# A nanobody against an HTH HARE-type domain from *Paenibacillus*

## The target surface

The target is an HTH HARE-type domain-containing protein from *Paenibacillus*. Its binding site poses a mixed chemical problem. Greasy and aromatic residues (Tyr20, Leu64, Met70, Leu74, Val78) lie among basic ones (Lys15, Lys17, Arg61) and acidic ones (Glu25, Glu34, Asp72, Glu77). Exposed backbone at Gly18 and Ser73 also offers hydrogen bonds. A binder must cover the greasy patches without setting like charges against each other.

Target sequence: MTKVTQTQAVIEAMKQKGGYATLKELYVDVRQVEGVEWKTKTPDATIRRIVQNQKYFFKIRAGLWGLNEMKDSLPLEVIENNESNK

The binder is a nanobody, numbered sequentially along the chain.

Starting design: QVQLVESGGGLVQAGGSLRLSCAASGADFGMYQMTWFRQAPGKEREFVAAVSSSGGKPTYLPSVKGRFTISRDNAKNTVYLQMSSLKPEDTAVYYCGGRIFDRETRDFSEHYWGQGTQVTVSS

In silico complex, binder last:
Amino acid sequence: MTKVTQTQAVIEAMKQKGGYATLKELYVDVRQVEGVEWKTKTPDATIRRIVQNQKYFFKIRAGLWGLNEMKDSLPLEVIENNESNK
Amino acid sequence: QVQLVESGGGLVQAGGSLRLSCAASGADFGMYQMTWFRQAPGKEREFVAAVSSSGGKPTYLPSVKGRFTISRDNAKNTVYLQMSSLKPEDTAVYYCGGRIFDRETRDFSEHYWGQGTQVTVSS
């Protein structure tokens, strides 16, 4: 496959992180995905828009996102870190 | 620091089976997701399977679902990948991996990776 959509690039970058990633990680890692076109060298705003697509992504907390397809295999520490704020 | 050691790879005929093991050492690793990735020559590393220690359902790469089973023995700090109905396209170096969340820095560690174990499936 020689062409990759921007959304698929974010999905692939998140898979490499085990199905969850910070926006900071995504800003760097999506540029490593082959076959995708970006209009700018810093696709940060586009990535922030892409992760809003609830078909593929869910918000874990501010700045941390997960893949719906991998949700059940994510670590409890990742999913439940807000409960440990006490 | 966490260290991961994979074993169980080898040469097997198409249609055959192998069980890979990944032994982890280091404090608190049993609280984290354990993953398998694979990398064939000239290709990007590919996610294969993941399981968390918290009892959620495993996640699988669609092309291996129904053929591969990931499981975990928390008492031994070991994750397994049972591979059946192997195909030549499953040929790759298989790595186990994971990362740790540091509550003080609110950052995740880099991925810990093992050295990998070679799986070669001949026709």

Structures and binding outcomes alike were computed, not measured; no binding was tested.

In the starting design, the CDR1 residue Gln33 bonded to the backbone of target Gly18 and Ser73. In CDR3, Arg99 formed a salt bridge with target Glu25, and Phe108 lay against Tyr20, Thr22 and Leu64. This design was the first template.

## CDR1, CDR2 and the CDR3 loop

The first step computed Ser52Gly/Phe101Tyr/His111Tyr against the template, and the result was positive for binding. In CDR2, Ser52 had only grazed the target near Ser73, whereas Gly52 formed a backbone-to-backbone hydrogen bond with it. In CDR3, residue 101 moved from target Arg61 to Glu77 and Val78, and Tyr111 kept the contact with Lys17. Losing the side chain at 52 may have let the two backbones come closer, but the edits were not separated. All three entered the template.

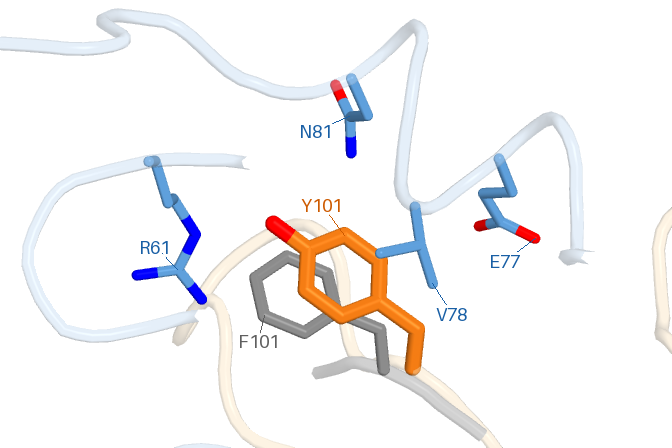
Phe101Tyr, with the old side chain in gray, the new one in orange and target residues Arg61, Glu77, Val78 and Asn81 in blue. Each close-up shows one of several predicted models, with close polar atoms joined by dashes; a bond that most other predictions lack is treated as absent in the text.

Introducing Gln33Asn/Phe108Pro was predicted to raise binding to the target. Asn33 kept the side-chain bond to the Gly18 backbone but lost the one to Ser73, and it touched Leu74 and Pro75. Pro108 still covered Tyr20 and Leu64, trading Val78 for Thr22. The backbones of Ala50, Lys57 and Thr59 gained hydrogen bonds to Ser73, while Arg99 lost contacts with Lys17 and Tyr20. The smaller side chains may have allowed a closer fit, though which one mattered is unknown. Both edits were carried forward.

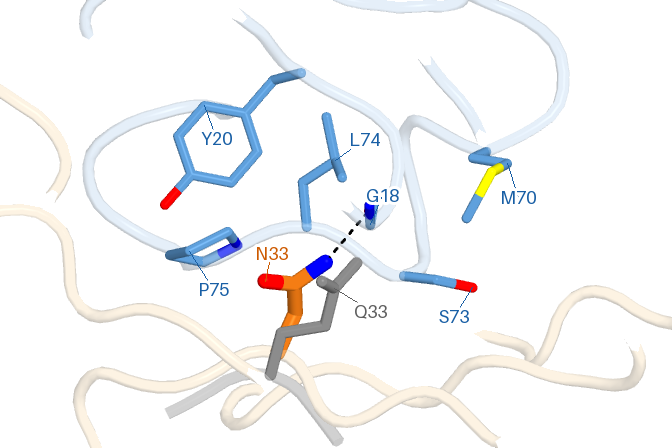
Gln33Asn beside target residues Gly18, Tyr20, Met70, Ser73, Leu74 and Pro75.

## Residue 101 against Tyr20, Glu77 and Val78

Against the template, the Ser54Pro/Tyr101Val variant lost heavily on predicted affinity. Ser54, in CDR2, had touched target Leu76 in the starting design. Tyr101 lay across Tyr20, Leu64, Glu77 and Val78. The variant could not be placed reliably, so its own contacts are unknown. Valine lacks the aromatic ring and hydroxyl of tyrosine, which may have left this mixed surface poorly covered. The template was unchanged.

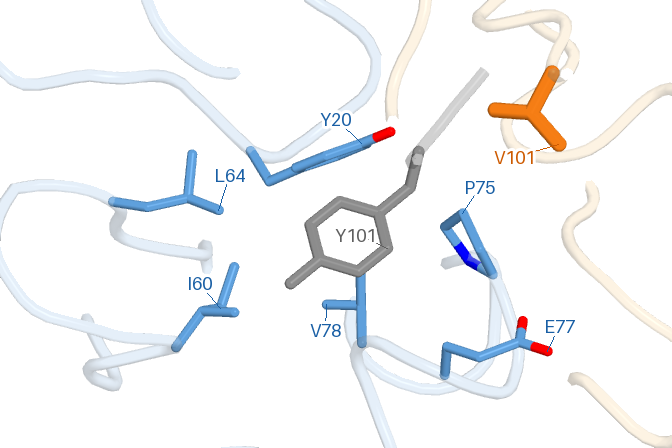
Tyr101Val, laid onto the earlier design's pose, with target residues Tyr20, Ile60, Leu64, Pro75, Glu77 and Val78.

According to the prediction, the Tyr101Asp/Tyr111Ile variant bound the target far worse than the template. Tyr111, also in CDR3, had rested on target Lys17 and Gly18. Again no dependable placement emerged. Aspartate at 101 would bring a negative charge toward Glu77, a likely source of repulsion, but the change at 111 may have contributed. Neither edit was kept.

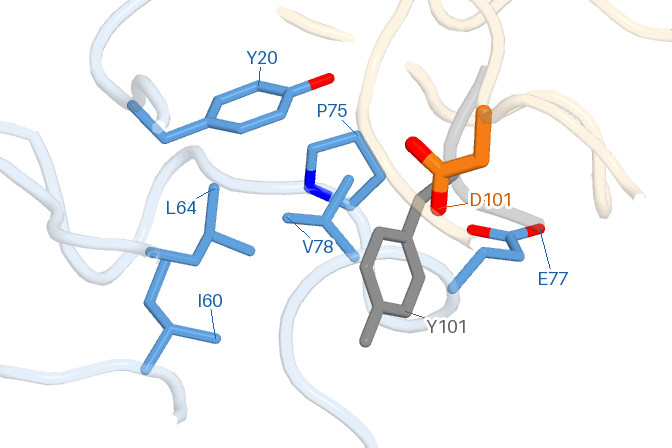
Tyr101Asp near target residues Tyr20, Ile60, Leu64, Pro75, Glu77 and Val78.

## Positions 57 and 58, beside Ser73

Lys57Ser/Ile100Arg was likely, relative to the template, beneficial for binding the target. In CDR2, residue 57 kept its backbone hydrogen bond to Ser73 after the swap. In CDR3, residue 100 stayed at the edge of Tyr20 both before and after, while neighboring Arg99 regained contact with Lys17. These small differences do not clearly explain the predicted gain. Both edits joined the template.

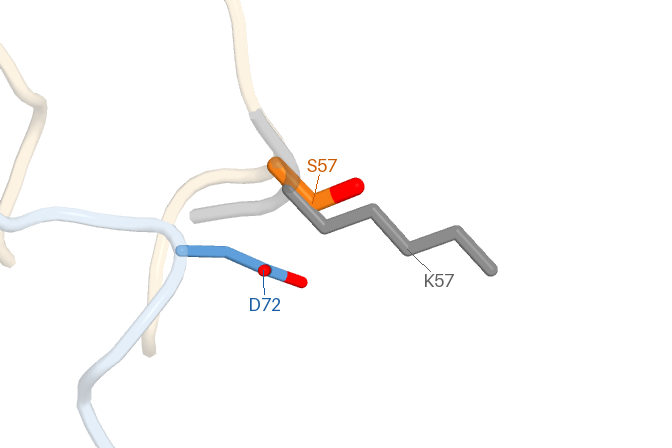
Lys57Ser and the nearby target residue Asp72.

Computed Ser57Asp/Pro58Glu/Tyr111Phe against the template was strongly negative for binding. Asp57 lost the backbone bond to Ser73 and only brushed Leu76, and Glu58 found no lasting partner. Phe111 still covered Lys17 and Gly18. The whole pose shifted: Phe37 left Lys15 and Gln16, and Glu44 lost its bond to the Glu34 backbone, while Asn33 gained one to Glu77. Two added negative charges near target Asp72 may have been unfavorable. The template stayed as it was.

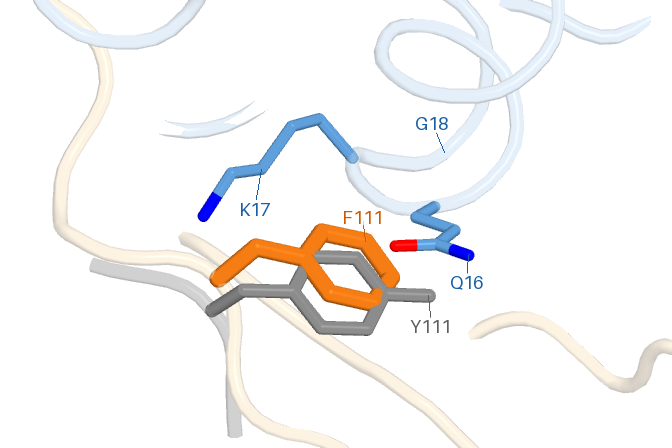
Tyr111Phe over target residues Gln16, Lys17 and Gly18.

Introducing Pro58Ala/Arg106Gly/Tyr111Phe was predicted to lower binding to the target by a large margin. In CDR3, the Arg106 side chain had bonded to the backbone of target Ile60 and Asn81 and lain against Arg61. Gly106 kept only the backbone bond to Arg61. Ala58 lost the slight contact Pro58 had made with Ser73, and Phe111 again kept its contacts. The backbone bonds from Ala50, Ser57 and Thr59 to Ser73 also disappeared. Glycine has no side chain to replace arginine's bonds, which may account for part of the loss. No edit was kept.

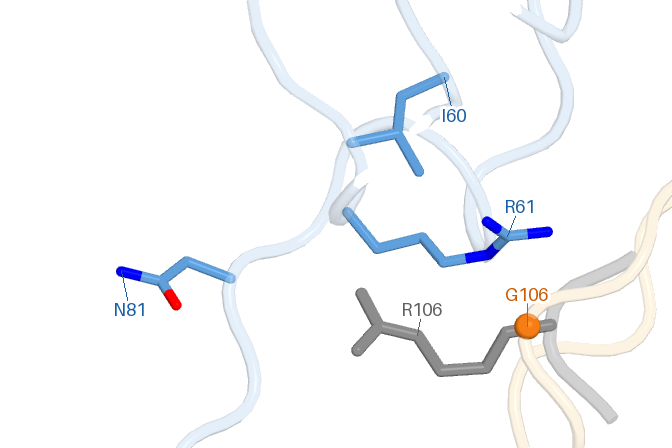
Arg106Gly beside target residues Ile60, Arg61 and Asn81.

## CDR3 around Lys17, Glu25 and Arg61

Against the template, the Ser53Val/Arg99Met/Pro108Val variant lost by a wide margin on predicted affinity. Arg99 had held the salt bridge to Glu25, bonded to the Tyr20 backbone and covered Lys17 and Tyr20. Pro108 had lain on Tyr20, Thr22 and Leu64, while Ser53 had merely skirted Pro75. The variant's pose was unreliable. Methionine carries no charge and cannot form the salt bridge, a plausible contributor. The template stood.

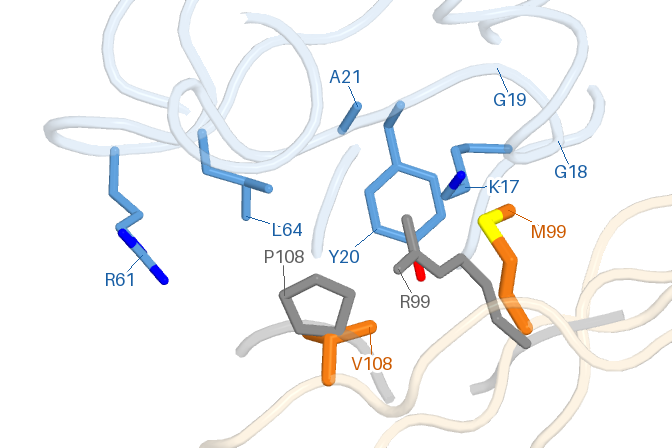
Arg99Met and Pro108Val, laid onto the earlier design's pose, with target residues Lys17, Gly18, Gly19, Tyr20, Ala21, Arg61 and Leu64.

According to the prediction, the Ser57Gly/Tyr111His variant bound the target about as well as the template. Gly57 preserved the backbone bond to Ser73. His111 kept Lys17 but gave up Gly18, while the Arg99 side chain gained a bond to the Lys17 backbone and the Arg100 backbone gained one to Tyr20. Since residue 57 worked through its backbone, losing the serine side chain may have cost little. With no predicted gain, the template was retained.

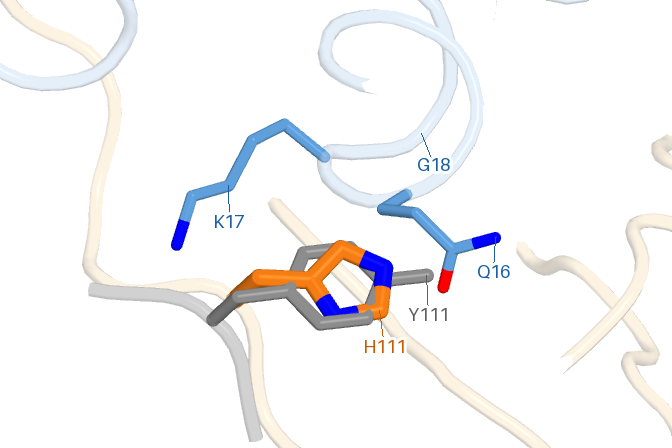
Tyr111His near target residues Gln16, Lys17 and Gly18.

Ala50Thr/Arg106Asp was likely, relative to the template, severely detrimental to binding the target. Ala50, in CDR2, had contributed a backbone bond to Ser73, and Arg106 had reached Ile60, Arg61 and Asn81. No trustworthy pose replaced them. Aspartate is shorter than arginine and may not have spanned the same backbone sites, though the change at 50 could also have hurt. Both edits were dropped.

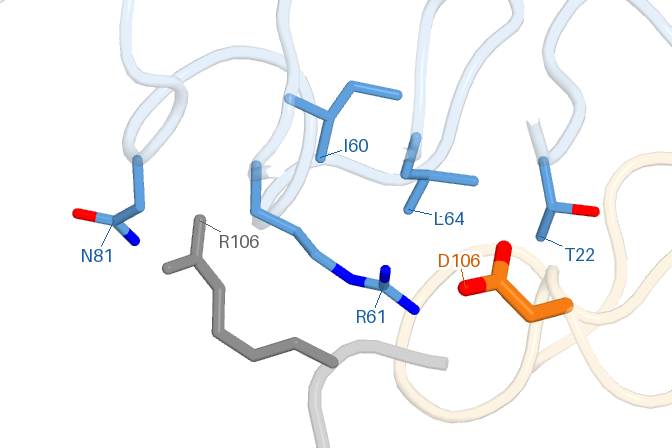
Arg106Asp, laid onto the earlier design's pose, with target residues Thr22, Ile60, Arg61, Leu64 and Asn81.

## Residues 101, 106 and 111

Computed Tyr101Val/Tyr111Asn against the template was strongly negative for binding. Tyr101 now covered Tyr20, Pro75, Glu77 and Val78, and Tyr111 covered Lys17 and Gly18. The variant's placement was too uncertain to read. Both edits removed an aromatic ring, which may have stripped cover from two patches at once. The template did not change.

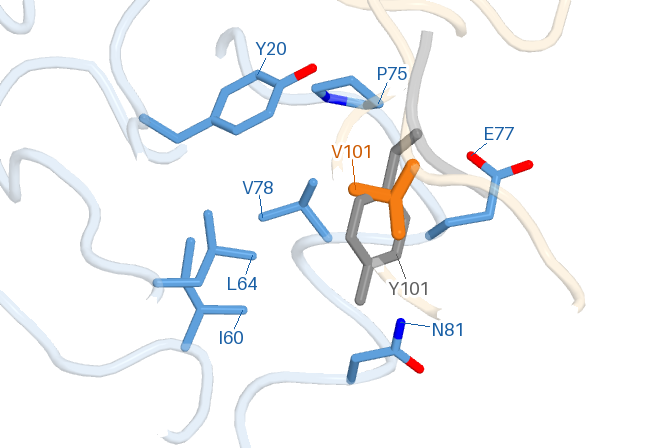
Tyr101Val near target residues Tyr20, Ile60, Leu64, Pro75, Glu77, Val78 and Asn81.

Introducing Tyr101Phe/Arg106Leu/Pro108Lys was predicted to lower binding to the target sharply. Phe101 kept Tyr20, Pro75 and Val78 but lost Glu77. Leu106 touched Leu64 instead of making arginine's contacts, and Lys108 had no stable contact. Ala50 and Thr59 lost their backbone bonds to Ser73, despite a new bond from Arg99 to the Lys17 backbone. Leucine's side chain cannot form hydrogen bonds, so it may have been a poor substitute at 106. The template was kept.

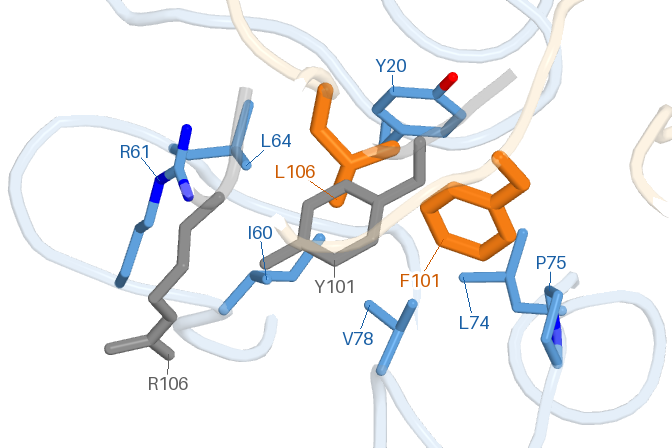
Tyr101Phe and Arg106Leu with target residues Tyr20, Ile60, Arg61, Leu64, Leu74, Pro75 and Val78.

Against the template, the Tyr101Val/Tyr111Lys variant lost heavily on predicted affinity. The same two tyrosine contacts were at stake, and the pose was again unreliable. Lysine at 111 would place a positive charge near target Lys17, where repulsion is plausible, but Tyr101Val prevents a clean attribution. Neither edit was adopted.

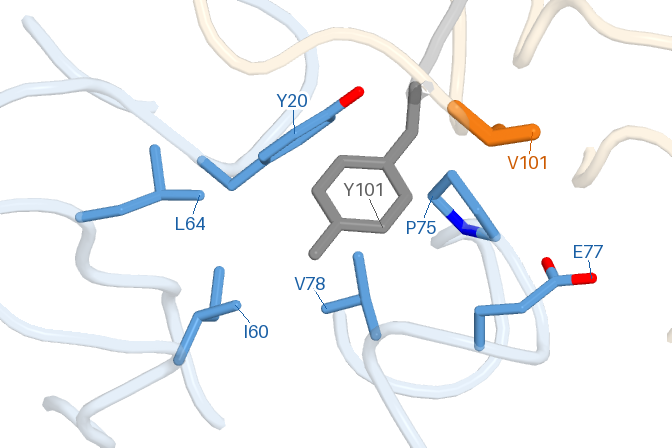
Tyr101Val, laid onto the earlier design's pose, with target residues Tyr20, Ile60, Leu64, Pro75, Glu77 and Val78.

## CDR2 and the charged residues of CDR3

According to the prediction, the Ser57Ala/Thr59Arg variant bound the target far worse than the template. Thr59 had touched Met70 and bonded to Ser73 through both backbone and side chain; Ser57 had used its backbone alone. No dependable pose was obtained. Arginine is much bulkier than threonine and may not have fitted there. The template remained in place.

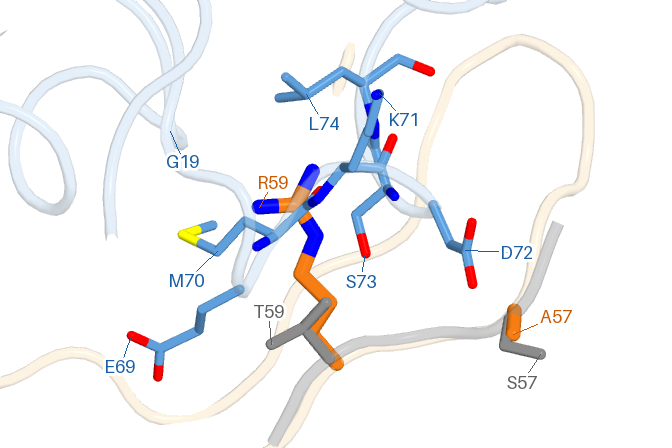
Thr59Arg and Ser57Ala, laid onto the earlier design's pose, with target residues Gly19, Glu69, Met70, Lys71, Asp72, Ser73 and Leu74.

Gly52Asp/Arg99Lys/Asp107Glu was likely, relative to the template, strongly detrimental to binding the target. Gly52 had paired backbone to backbone with Ser73, Arg99 had bridged to Glu25, and Asp107 had formed a salt bridge with Arg61. The variant had no reliable placement. Charge sign was conserved at 99 and 107, so matching charge alone may not be enough there, although Gly52Asp could also be responsible. The edits were rejected.

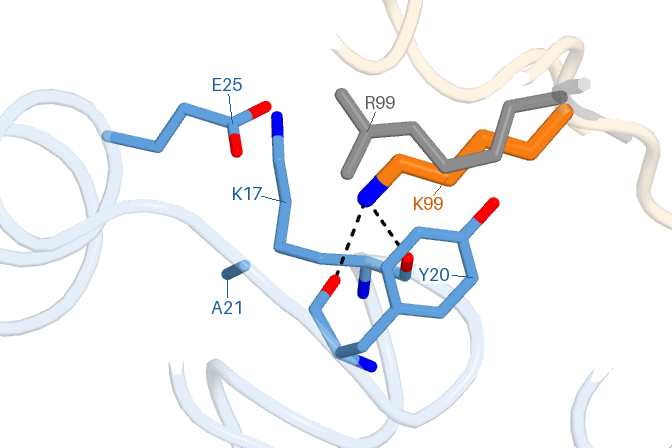
Arg99Lys near target residues Lys17, Tyr20, Ala21 and Glu25.

Computed Ala50Pro/Arg103Ser/Arg106Thr against the template was strongly negative for binding. Ala50 had supplied its backbone bond to Ser73, Arg103 had lain against Glu77, and Arg106 had held Ile60, Arg61 and Asn81. The new pose could not be trusted. Serine and threonine are smaller and uncharged, so both arginine contacts may have suffered. The template was left intact.

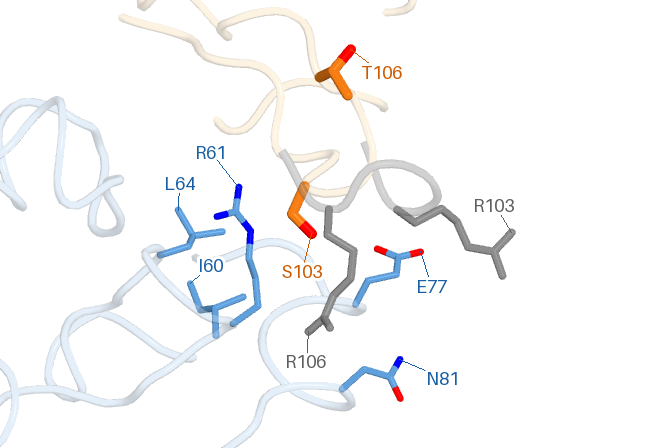
Arg106Thr and Arg103Ser, laid onto the earlier design's pose, with target residues Ile60, Arg61, Leu64, Glu77 and Asn81.

## The final design

The best design was the template set by Lys57Ser/Ile100Arg. It combined those edits with Gln33Asn, Ser52Gly, Phe101Tyr, Phe108Pro and His111Tyr, and was predicted to bind far better than the starting design.

Final design: QVQLVESGGGLVQAGGSLRLSCAASGADFGMYNMTWFRQAPGKEREFVAAVGSSGGSPTYLPSVKGRFTISRDNAKNTVYLQMSSLKPEDTAVYYCGGRRYDRETRDPSEYYWGQGTQVTVSS

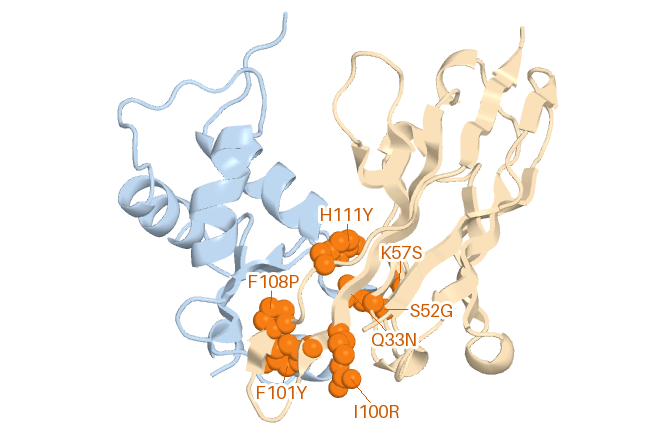
The whole final complex, with the target in pale blue, the binder in pale orange and the side chains that differ from the start as orange spheres.

## What this target wants from a binder

The predictions favor a CDR2 that meets Ser73 mainly through its backbone. Gly52, Ala50, Ser57 and Thr59 all did so in the final design. Glycine at 57 also appeared tolerable, whereas acids at 57 and 58, or a bulky arginine at 59, appeared only in variants that fared much worse.

In CDR3, they favor tyrosine at 101, where an aromatic ring and a polar group meet Tyr20, Pro75, Glu77 and Val78. Valine, aspartate and phenylalanine there all accompanied large predicted losses. They also favor arginine at 99, facing Glu25 and Tyr20, and at 106, reaching Ile60, Arg61 and Asn81. No replacement tried at either position held up. Asp107 complements Arg61, and proline at 108 suits the greasy patch around Tyr20 and Leu64.

Position 111 is less settled. Tyrosine covers Lys17 and Gly18, and histidine came out level, while phenylalanine kept the contacts but appeared only in losing combinations. At 33, asparagine bonds to the Gly18 backbone.

The main things to avoid are negative charge near Asp72 or Glu77, and the loss of the arginine contacts. Every step joined several edits, so these remain preferences of whole combinations, not proven effects of single residues.